# Designing a minibinder for a LytTR-type domain

The target is a bacterial HTH LytTR-type domain-containing protein.

Target sequence: MKLTMNRITQGEDEVIIKFREMNERIEAIAGMVQGNGCKICAYENGQMYLVLPEHIYYLESVDGITFAYLKDKVCKVQMSLLEASVCYGDRGFFRCAKSMVINIYRIDHLKSEPGNRILATMENGEKVMISRKYAKGLRQILKGGAEEDVYEL

Starting binder: NEEEEDSRRRSALYFEIRREFQDAEFLAYDLGFDDEEIEIVSEVARAAKRVAFALVDPVYRDPEKLKAFRAFLQASVNALVALIEEIYREKNQ

Predicted structure:
């Protein structure tokens, strides 16, 4: 295992992990980085990158793989939807469907839809449907988070 | 650099095709599909979006491979829309 360290003069500190296969040692290193801060491990071309939660607009899980959608980029992240909603709930992560977590701080606006659903338009123009099962919870968060004028949402 | 710019461009193409799959899924909502029908459409759309994610793979820097894959993805979007319309016709007979 090789260690490379580069001093930077601007930007935030970053950790890049190159690995052939995921194993307990690599997971432990990534966990130390995540547990020490607010950053999330993302993957591209066999490399790990750290992403700030506030840069993620929403997450989608497909066959156990979690995709993170940023302003104009998509990547894989080492995080379950349960972990996202539990560990980053204070960062705006809310379970909005069986397979999706939304960042409520990145919502531009909401629209009520038939069937007690809510359509969220994100700040980058992407749309996310909040299913009826989760819509009640979103309305409760909006009520509890501030003095809200729109209770029908 | 050129590699990062190409990667962003391919990600933008993925967002574009993903939006088309999402629009097809929203069509099912607009047509009043029930929860079971929505789940079927959503599962197909999610699977198709997983396949479409390959657009960000460096192999698609090759313009001929990219062109072929985009054509395949577009045909897949059209097929999903056709399936949704067929389900709608059957439930309204």
């Amino acid at each position: 295992m090789k260690l490379t360290m580069n001093r930077i003069t601007q930007g935030e500190d970053e950790v890049i992990i190159k690995f052939r296969e995921m194993n307990e040692r690599i997971e432990a290193i990534a966990g130390m980085v995540q547990g020490n801060g607010c950053k999330i491990c993302a993957y591209e071309n066999g490399q790990m990158y750290l992403v700030l939660p506030e840069h993620i607009y929403y997450l989608e899980s497909v066959d156990g793989i979690t995709f993170a959608y940023l302003k104009d980029k998509v990547c894989k992240v080492q995080m379950s939807l349960l972990e996202a909603s539990v560990c980053y709930g204070d960062r705006g992560f809310f379970r909005c469907a069986k397979s999706m977590v939304i960042n409520i701080y990145r919502i531009d606006h909401l629209k009520s839809e038939p069937g007690n659903r809510i359509l969220a338009t994100m700040e980058n123009g992407e749309k996310v449907m909040i299913s009826r099962k989760y819509a009640k919870g979103l309305r409760q968060i909006l009520k509890g988070g501030a003095e809200e004028d729109v209770y029908e949402l | 650099n050129e590699e990062e710019e190409d990667s962003r461009r391919r990600s933008a193409l993925y967002f574009e095709i993903r939006r088309e799959f999402q629009d097809a899924e929203f069509l099912a909502y607009d047509l009043g599909f029930d929860d079971e029908e929505i789940e079927i459409v959503s599962e197909v759309a999610r699977a198709a979006k997983r396949v479409a994610f390959a657009l960000v793979d460096p192999v698609y820097r090759d313009p001929e491979k990219l062109k072929a894959f985009r054509a395949f993805l577009q045909a897949s979007v059209n097929a999903l829309v056709a399936l949704i319309e067929e389900i709608y016709r059957e439930k309204n007979q």

Every structure and every effect on binding described here is computed rather than measured.

## Aromatic and charged side chains of helices 1 and 2

Does binding get better or worse with the binder substitutions Phe26→Leu and Arg50→Lys?

Prediction: Worse, most likely. In the starting design, our parent for comparison, Phe26 rests against the target's Leu119, Lys127 and Met129, while Arg50 forms a salt bridge with target Asp63. Leucine may cover that patch less fully, but the candidate cannot be placed reliably, and the two effects cannot be separated.

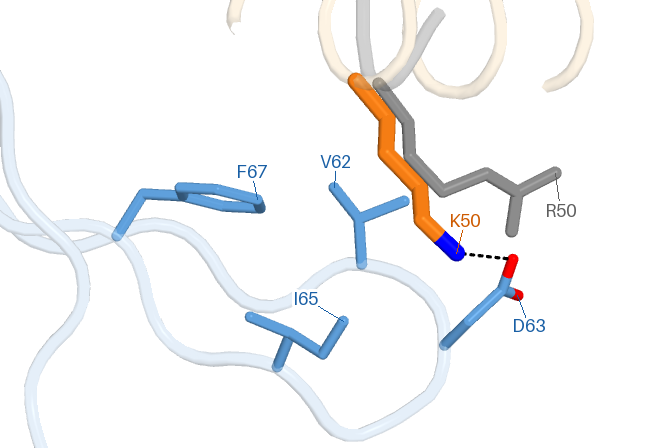
Arg50→Lys, with the old side chain in gray, the new one in orange, and target residues including Val62 and Asp63 in blue. These views use one predicted model apiece and draw its polar contacts as dashes; only those that persist from model to model count as bonds in the text.

What is the verdict on Phe26→Trp with Phe53→Trp?

Prediction: Neutral, so the parent stays. Trp26 keeps the target's Leu119 and Met129 but loses Lys127. Trp53 keeps the target's Phe67, Val74 and Lys76 and adds Cys75, while binder Ser11 gains a hydrogen bond to the Val74 backbone. Both sites seem to have room for a larger ring, with no net benefit.

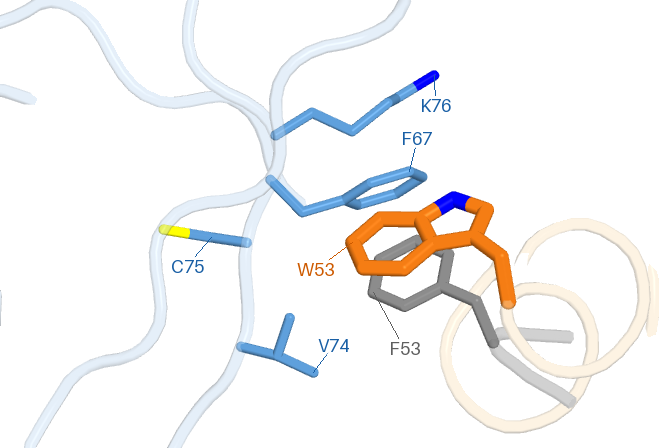
Phe53→Trp beside target Phe67, Val74, Cys75 and Lys76.

How is binding affected by Phe15→Arg, Gln22→Glu, Arg46→Asp and Arg50→Lys?

Prediction: Negatively. The parent's Phe15 lies against target Tyr69 and its neighbours, Gln22 hydrogen-bonds to the backbone of target Lys127, and Arg46 touches target Ser99. The new acids might suit this partly acidic surface poorly, though no dependable arrangement emerges to show it.

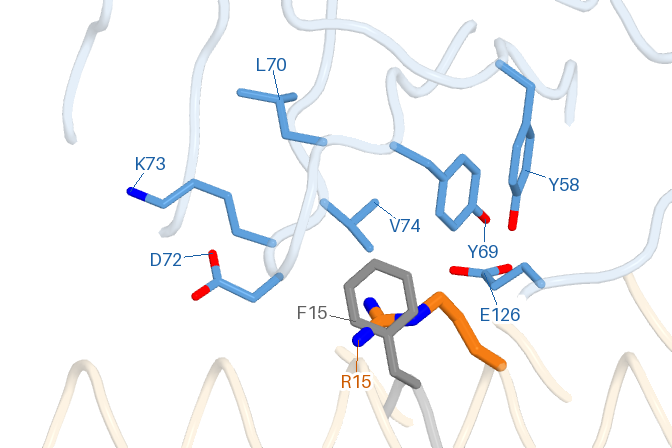
Phe15→Arg among target residues including Tyr69, Asp72 and Glu126.

With Arg18→Met and Asp35→His, does the binder hold on as well as before?

Prediction: No, it holds on less well. Arg18 hydrogen-bonds to the target's Tyr58 and Tyr69 and pairs with its Glu60 and Glu126, while Asp35 pairs with target Arg117 and Arg132. The new contacts are uncertain, but removing complementary charges at both sites is a plausible cause.

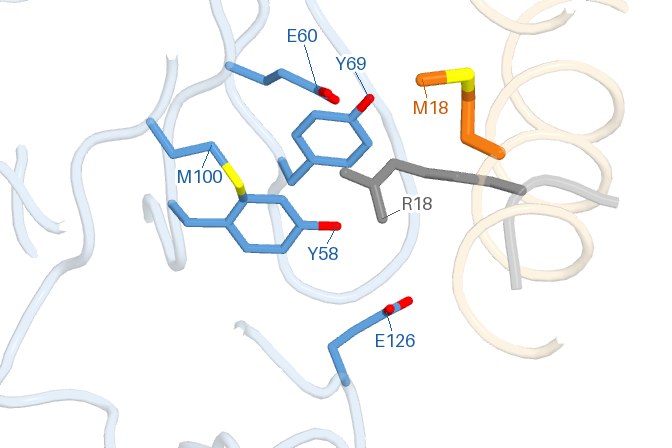
Arg18→Met near target Tyr58, Glu60, Tyr69 and Glu126.

## Helix 2 around positions 49 to 53

Does a candidate with Glu3→Ala and Arg50→Lys bind less well than the parent?

Prediction: No, it binds better, and becomes the new parent. Lys50 retains arginine's contact with target Val62 and its salt bridge to Asp63, and now also packs against that aspartate. Binder position 3 has no lasting contact before or after. Lysine may fit more snugly, although the removal of a negative charge at position 3 could also contribute.

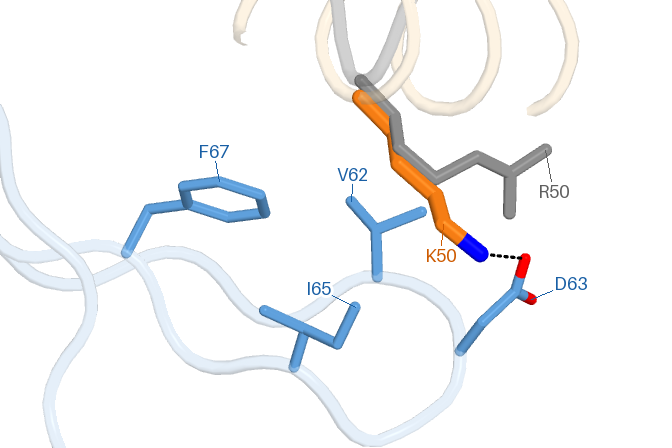
Arg50→Lys beside target Val62, Asp63, Ile65 and Phe67.

Is binding better or worse after Lys50→Arg and Phe53→Met?

Prediction: Probably worse. The parent's Phe53 spans the target's Phe67, Val74, Cys75 and Lys76, whereas methionine reaches only Phe67, suggesting that a flexible chain replaces a broad ring poorly. Arg50 also lacks the salt bridge to target Asp63. Elsewhere, binder Glu39 loses its pairing with target Lys98, although binder Asp35 gains one with target Arg117.

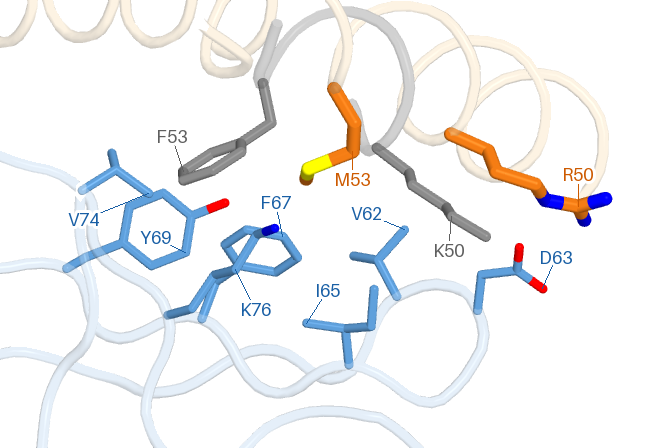
Phe53→Met and Lys50→Arg with target residues including Asp63, Phe67 and Val74.

And the verdict on Glu43→Lys with Phe53→Met?

Prediction: Strongly detrimental. Glu43 only grazes target Lys98, but a lysine there could bring like charges together. The candidate has no trustworthy binding geometry, so the cause remains open, though both setbacks involving Met53 cast suspicion on the missing ring.

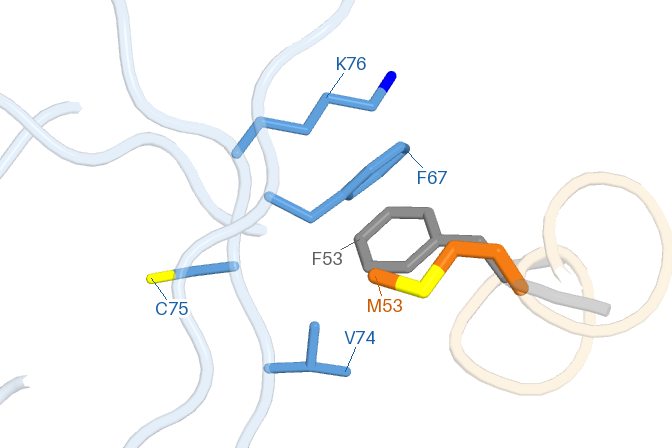
Phe53→Met beside target Phe67, Val74, Cys75 and Lys76.

How do Glu43→Gln and Lys49→Asn affect binding?

Prediction: Very negatively. In the parent, Lys49 forms a salt bridge with target Glu60, which a short, neutral asparagine cannot reproduce. That looks more costly than altering the marginal contact of Glu43, but the modelled complex is too uncertain to confirm it.

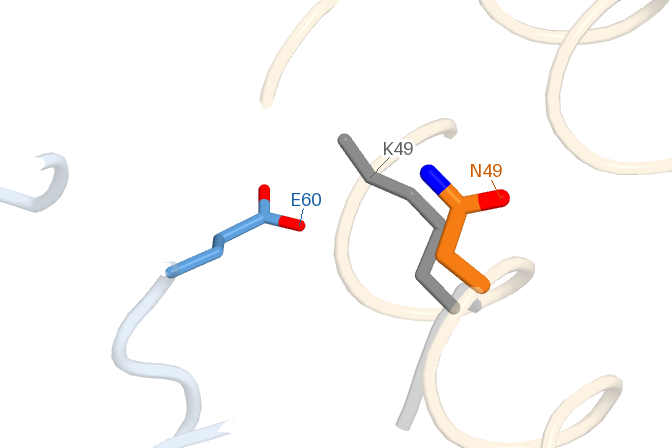
Lys49→Asn with target Glu60.

## The face of helix 1

Does the binder keep its grip with Arg18→His and Tyr29→Gln?

Prediction: No, it holds on far less well. His18 still touches the target's Tyr58 and Tyr69, but loses arginine's hydrogen bond to Tyr58 and salt bridge to Glu126, suggesting that packing alone is insufficient here. Gln29 gains a hydrogen bond to target Arg117 while giving up tyrosine's contact with Met129. Helix 2 also loses links to the target's Lys98 and Ser99.

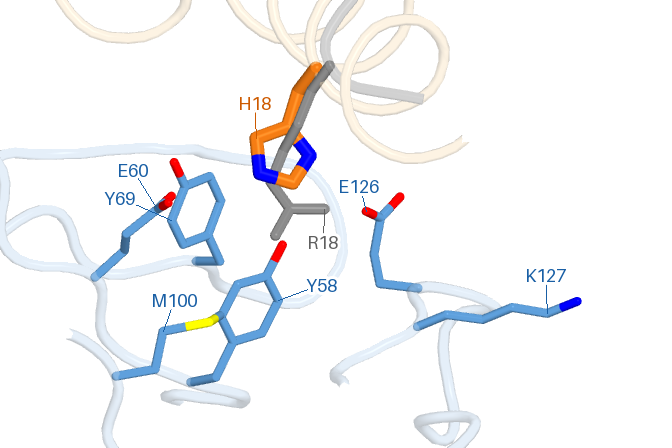
Arg18→His among target residues including Tyr58, Tyr69 and Glu126.

Do Phe26→Ala and Ala47→Met leave binding weaker than the parent's?

Prediction: Yes, much weaker. Alanine removes the ring that covers the target's Leu119, Lys127 and Met129, and methionine adds bulk where Ala47 just brushes target Val62. A gap at one site or crowding at the other could be responsible, and there is no reliable structure to decide between them.

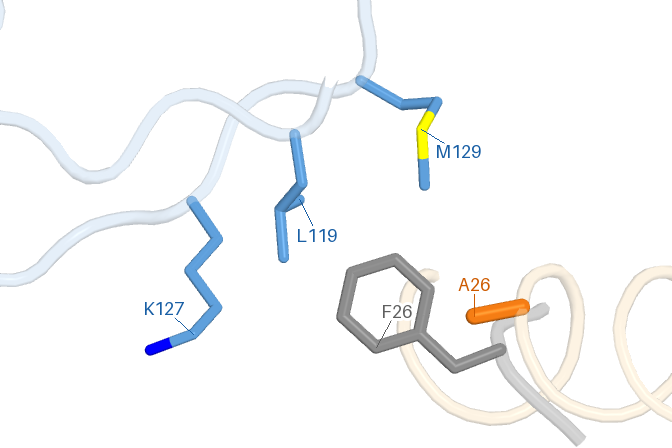
Phe26→Ala beside target Leu119, Lys127 and Met129.

Would you expect better or worse binding from Phe26→Tyr with Lys50→Gln?

Prediction: Far worse, most likely. Tyrosine brings a hydroxyl to a largely nonpolar contact, and glutamine removes the charge that pairs with target Asp63. Either could be costly, but this is inference from the parent, since the candidate finds no convincing fit.

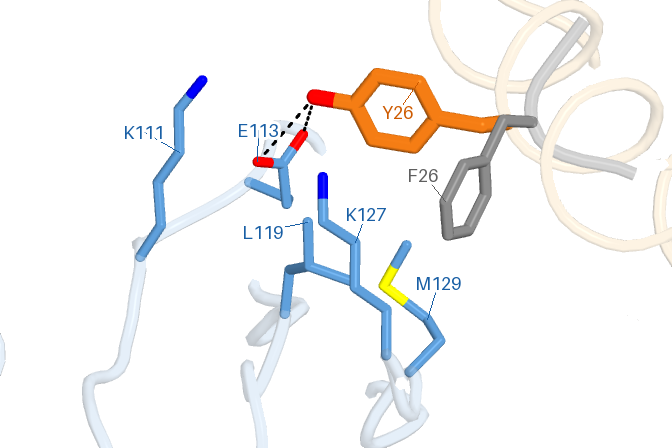
Phe26→Tyr near target Lys111, Glu113, Leu119, Lys127 and Met129.

What verdict do Phe15→Tyr and Gln22→Glu earn?

Prediction: Highly detrimental. The new contacts cannot be established, but the parent offers clues. Phe15 is surrounded by the target's Tyr69, Asp72, Lys73, Val74 and Glu126, where a hydroxyl on a rigid ring may fit badly. Gln22 can donate a hydrogen bond to the backbone of target Lys127, whereas charged glutamate cannot, and might be repelled by target Glu126.

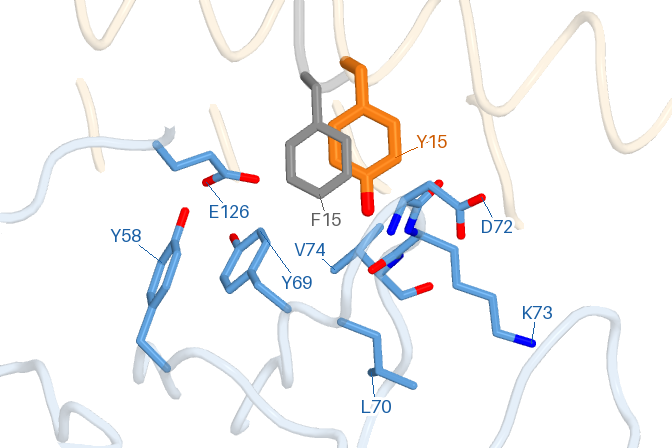
Phe15→Tyr among target residues including Tyr69, Val74 and Glu126.

## Position 15 and the surroundings of the interface

How does binding respond to Glu2→Gln and Ser42→Glu?

Prediction: Very positively, and this candidate becomes the parent. Neither position touches the target consistently, before or after. Elsewhere, binder Arg10 gains a salt bridge with target Glu44, and binder Ser11 settles against target Val74, while the binder's Ser7, Arg8 and Tyr14 lose polar contacts. These shifts do not clearly explain so large a gain.

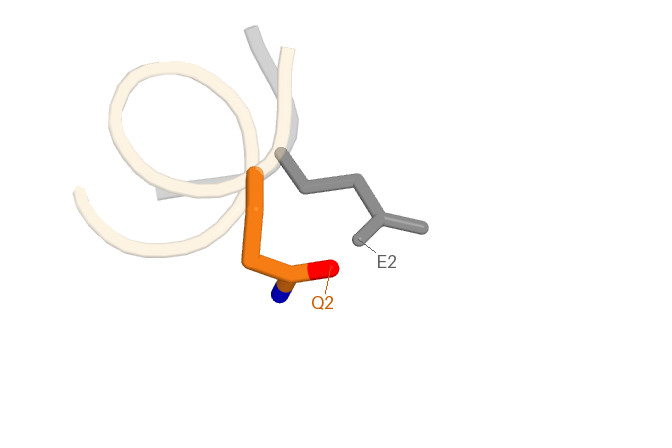
Glu2→Gln, with the old binder laid onto the new pose and no target residue near enough to draw.

With Phe15→Arg and Lys50→Arg, does the binder hold on as well as its parent?

Prediction: Yes, about as well, and the parent is retained. Arg15 preserves packing against the target's Tyr69 and Val74, adds hydrogen bonds to its Leu70 and Lys73 backbone, and pairs with its Glu126. However, binder Arg19 loses its own bridge to Glu126, and Arg50 lacks lysine's bridge to target Asp63. Gains and losses may cancel.

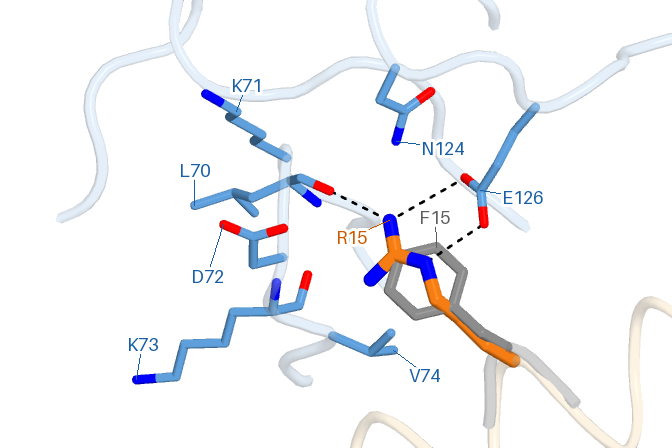
Phe15→Arg near target residues including Leu70, Lys73 and Glu126.

Is binding any weaker with Phe15→Arg, Gln22→Arg, Glu42→Ser and Glu43→Lys?

Prediction: No, it is about the same, and none is carried forward. Arg15 again hydrogen-bonds to the target's loop backbone and takes over target Glu126 from binder Arg19. Arg22 loses glutamine's hydrogen bond to target Lys127, while binder positions 42 and 43 make no steady contact. In this combination, at least, neither Gln22 nor Glu42 appears essential.

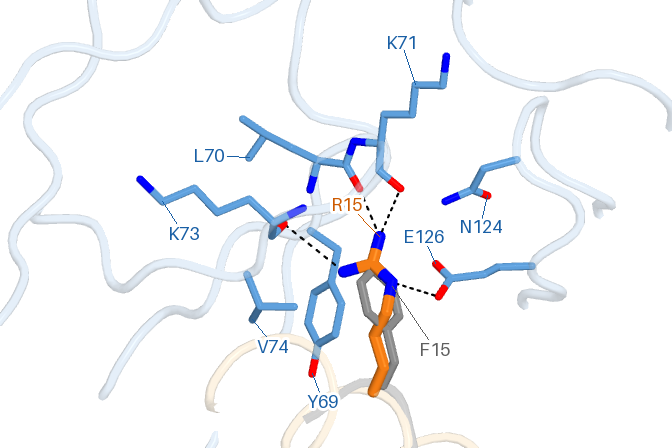
Phe15→Arg with target residues including Tyr69, Leu70, Lys71 and Glu126.

Can you tell whether binding to the target gets worse or better with Ile17→Ala, Val44→Ala, Pro58→Lys and Phe72→Leu?

Prediction: Better, most likely, and all four pass into the new parent. None of these binder positions has a persistent target contact in either design, though binder Lys49 gains packing against target Val62. The helices may settle differently against one another, but the contacts leave the improvement largely unexplained.

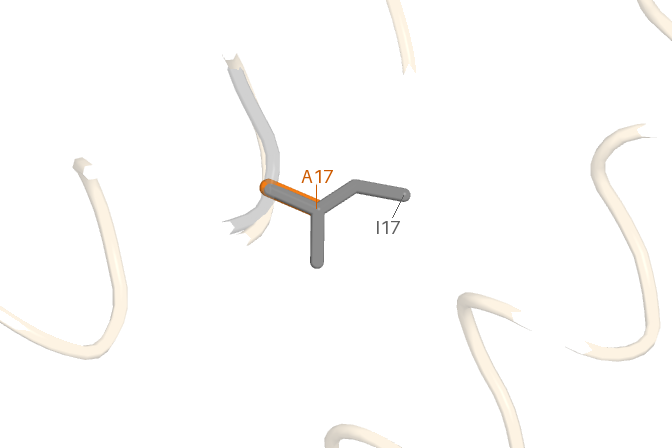
Ile17→Ala, with no target residue close enough to show.

What is the verdict on Phe15→Ser, Ile38→Gly, Glu39→Asp and Asp57→Ser?

Prediction: Detrimental. Ser15 only skims the target's Tyr69 and Val74, where phenylalanine packs broadly. The shorter Asp39 loses the salt bridge to target Lys98, and Ser57 loses the one to target Lys76. Gly38 gives up a faint contact with target Arg117 and may loosen its helix. Any of these losses could contribute.

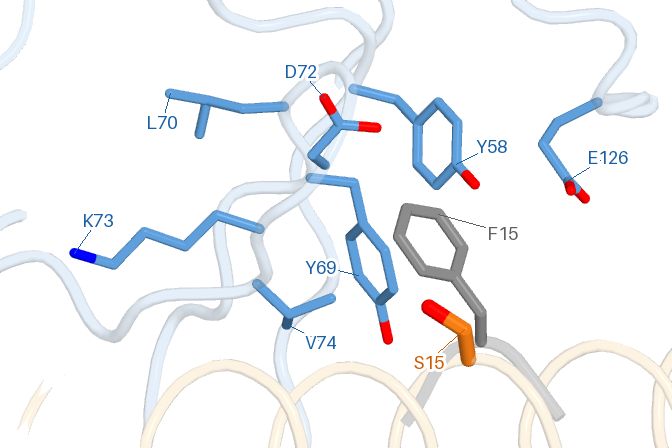
Phe15→Ser among target residues including Tyr69, Lys73, Val74 and Glu126.

## The whole interface

The best design carries Glu2→Gln, Glu3→Ala, Ile17→Ala, Ser42→Glu, Val44→Ala, Arg50→Lys, Pro58→Lys and Phe72→Leu. It is predicted to bind far better than the start, with a confidently modelled interface.

Final sequence: NQAEEDSRRRSALYFEARREFQDAEFLAYDLGFDDEEIEIVEEAARAAKKVAFALVDKVYRDPEKLKAFRALLQASVNALVALIEEIYREKNQ

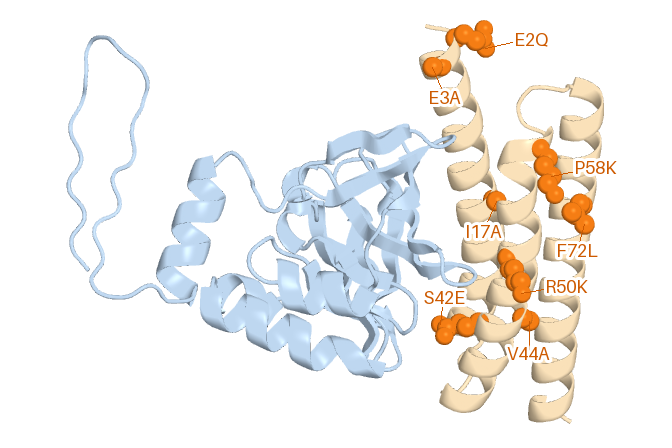
The final complex, with the target pale blue, the binder pale orange and side chains that differ from the start as orange spheres.

What, then, does this target want? The predictions favor broad nonpolar rings at binder positions 26 and 53, the first against target Leu119 and Met129, the second against target Phe67. Phenylalanine serves at both, and a pair of tryptophans is tolerated. Binder position 15 suits phenylalanine against target Tyr69 and Val74, with arginine an alternative in some combinations.

Around these rings, the predictions favor complementary charges: binder Arg18 with target Glu126, Lys49 with target Glu60, and Lys50 with target Asp63. The binder's acidic Asp35, Glu39 and Asp57 meet the target's Arg117 and Arg132, Lys98, and Lys76, respectively.

The predictions disfavor candidates that shrink the rings to small or nonpolar aliphatic side chains, put tyrosine at 15 or 26, place glutamate at 22, or remove the positive charge at 18, 49 or 50, although none of these substitutions appears alone. The predicted gains come from candidates that preserve the central rings and charges while varying positions outside direct contact.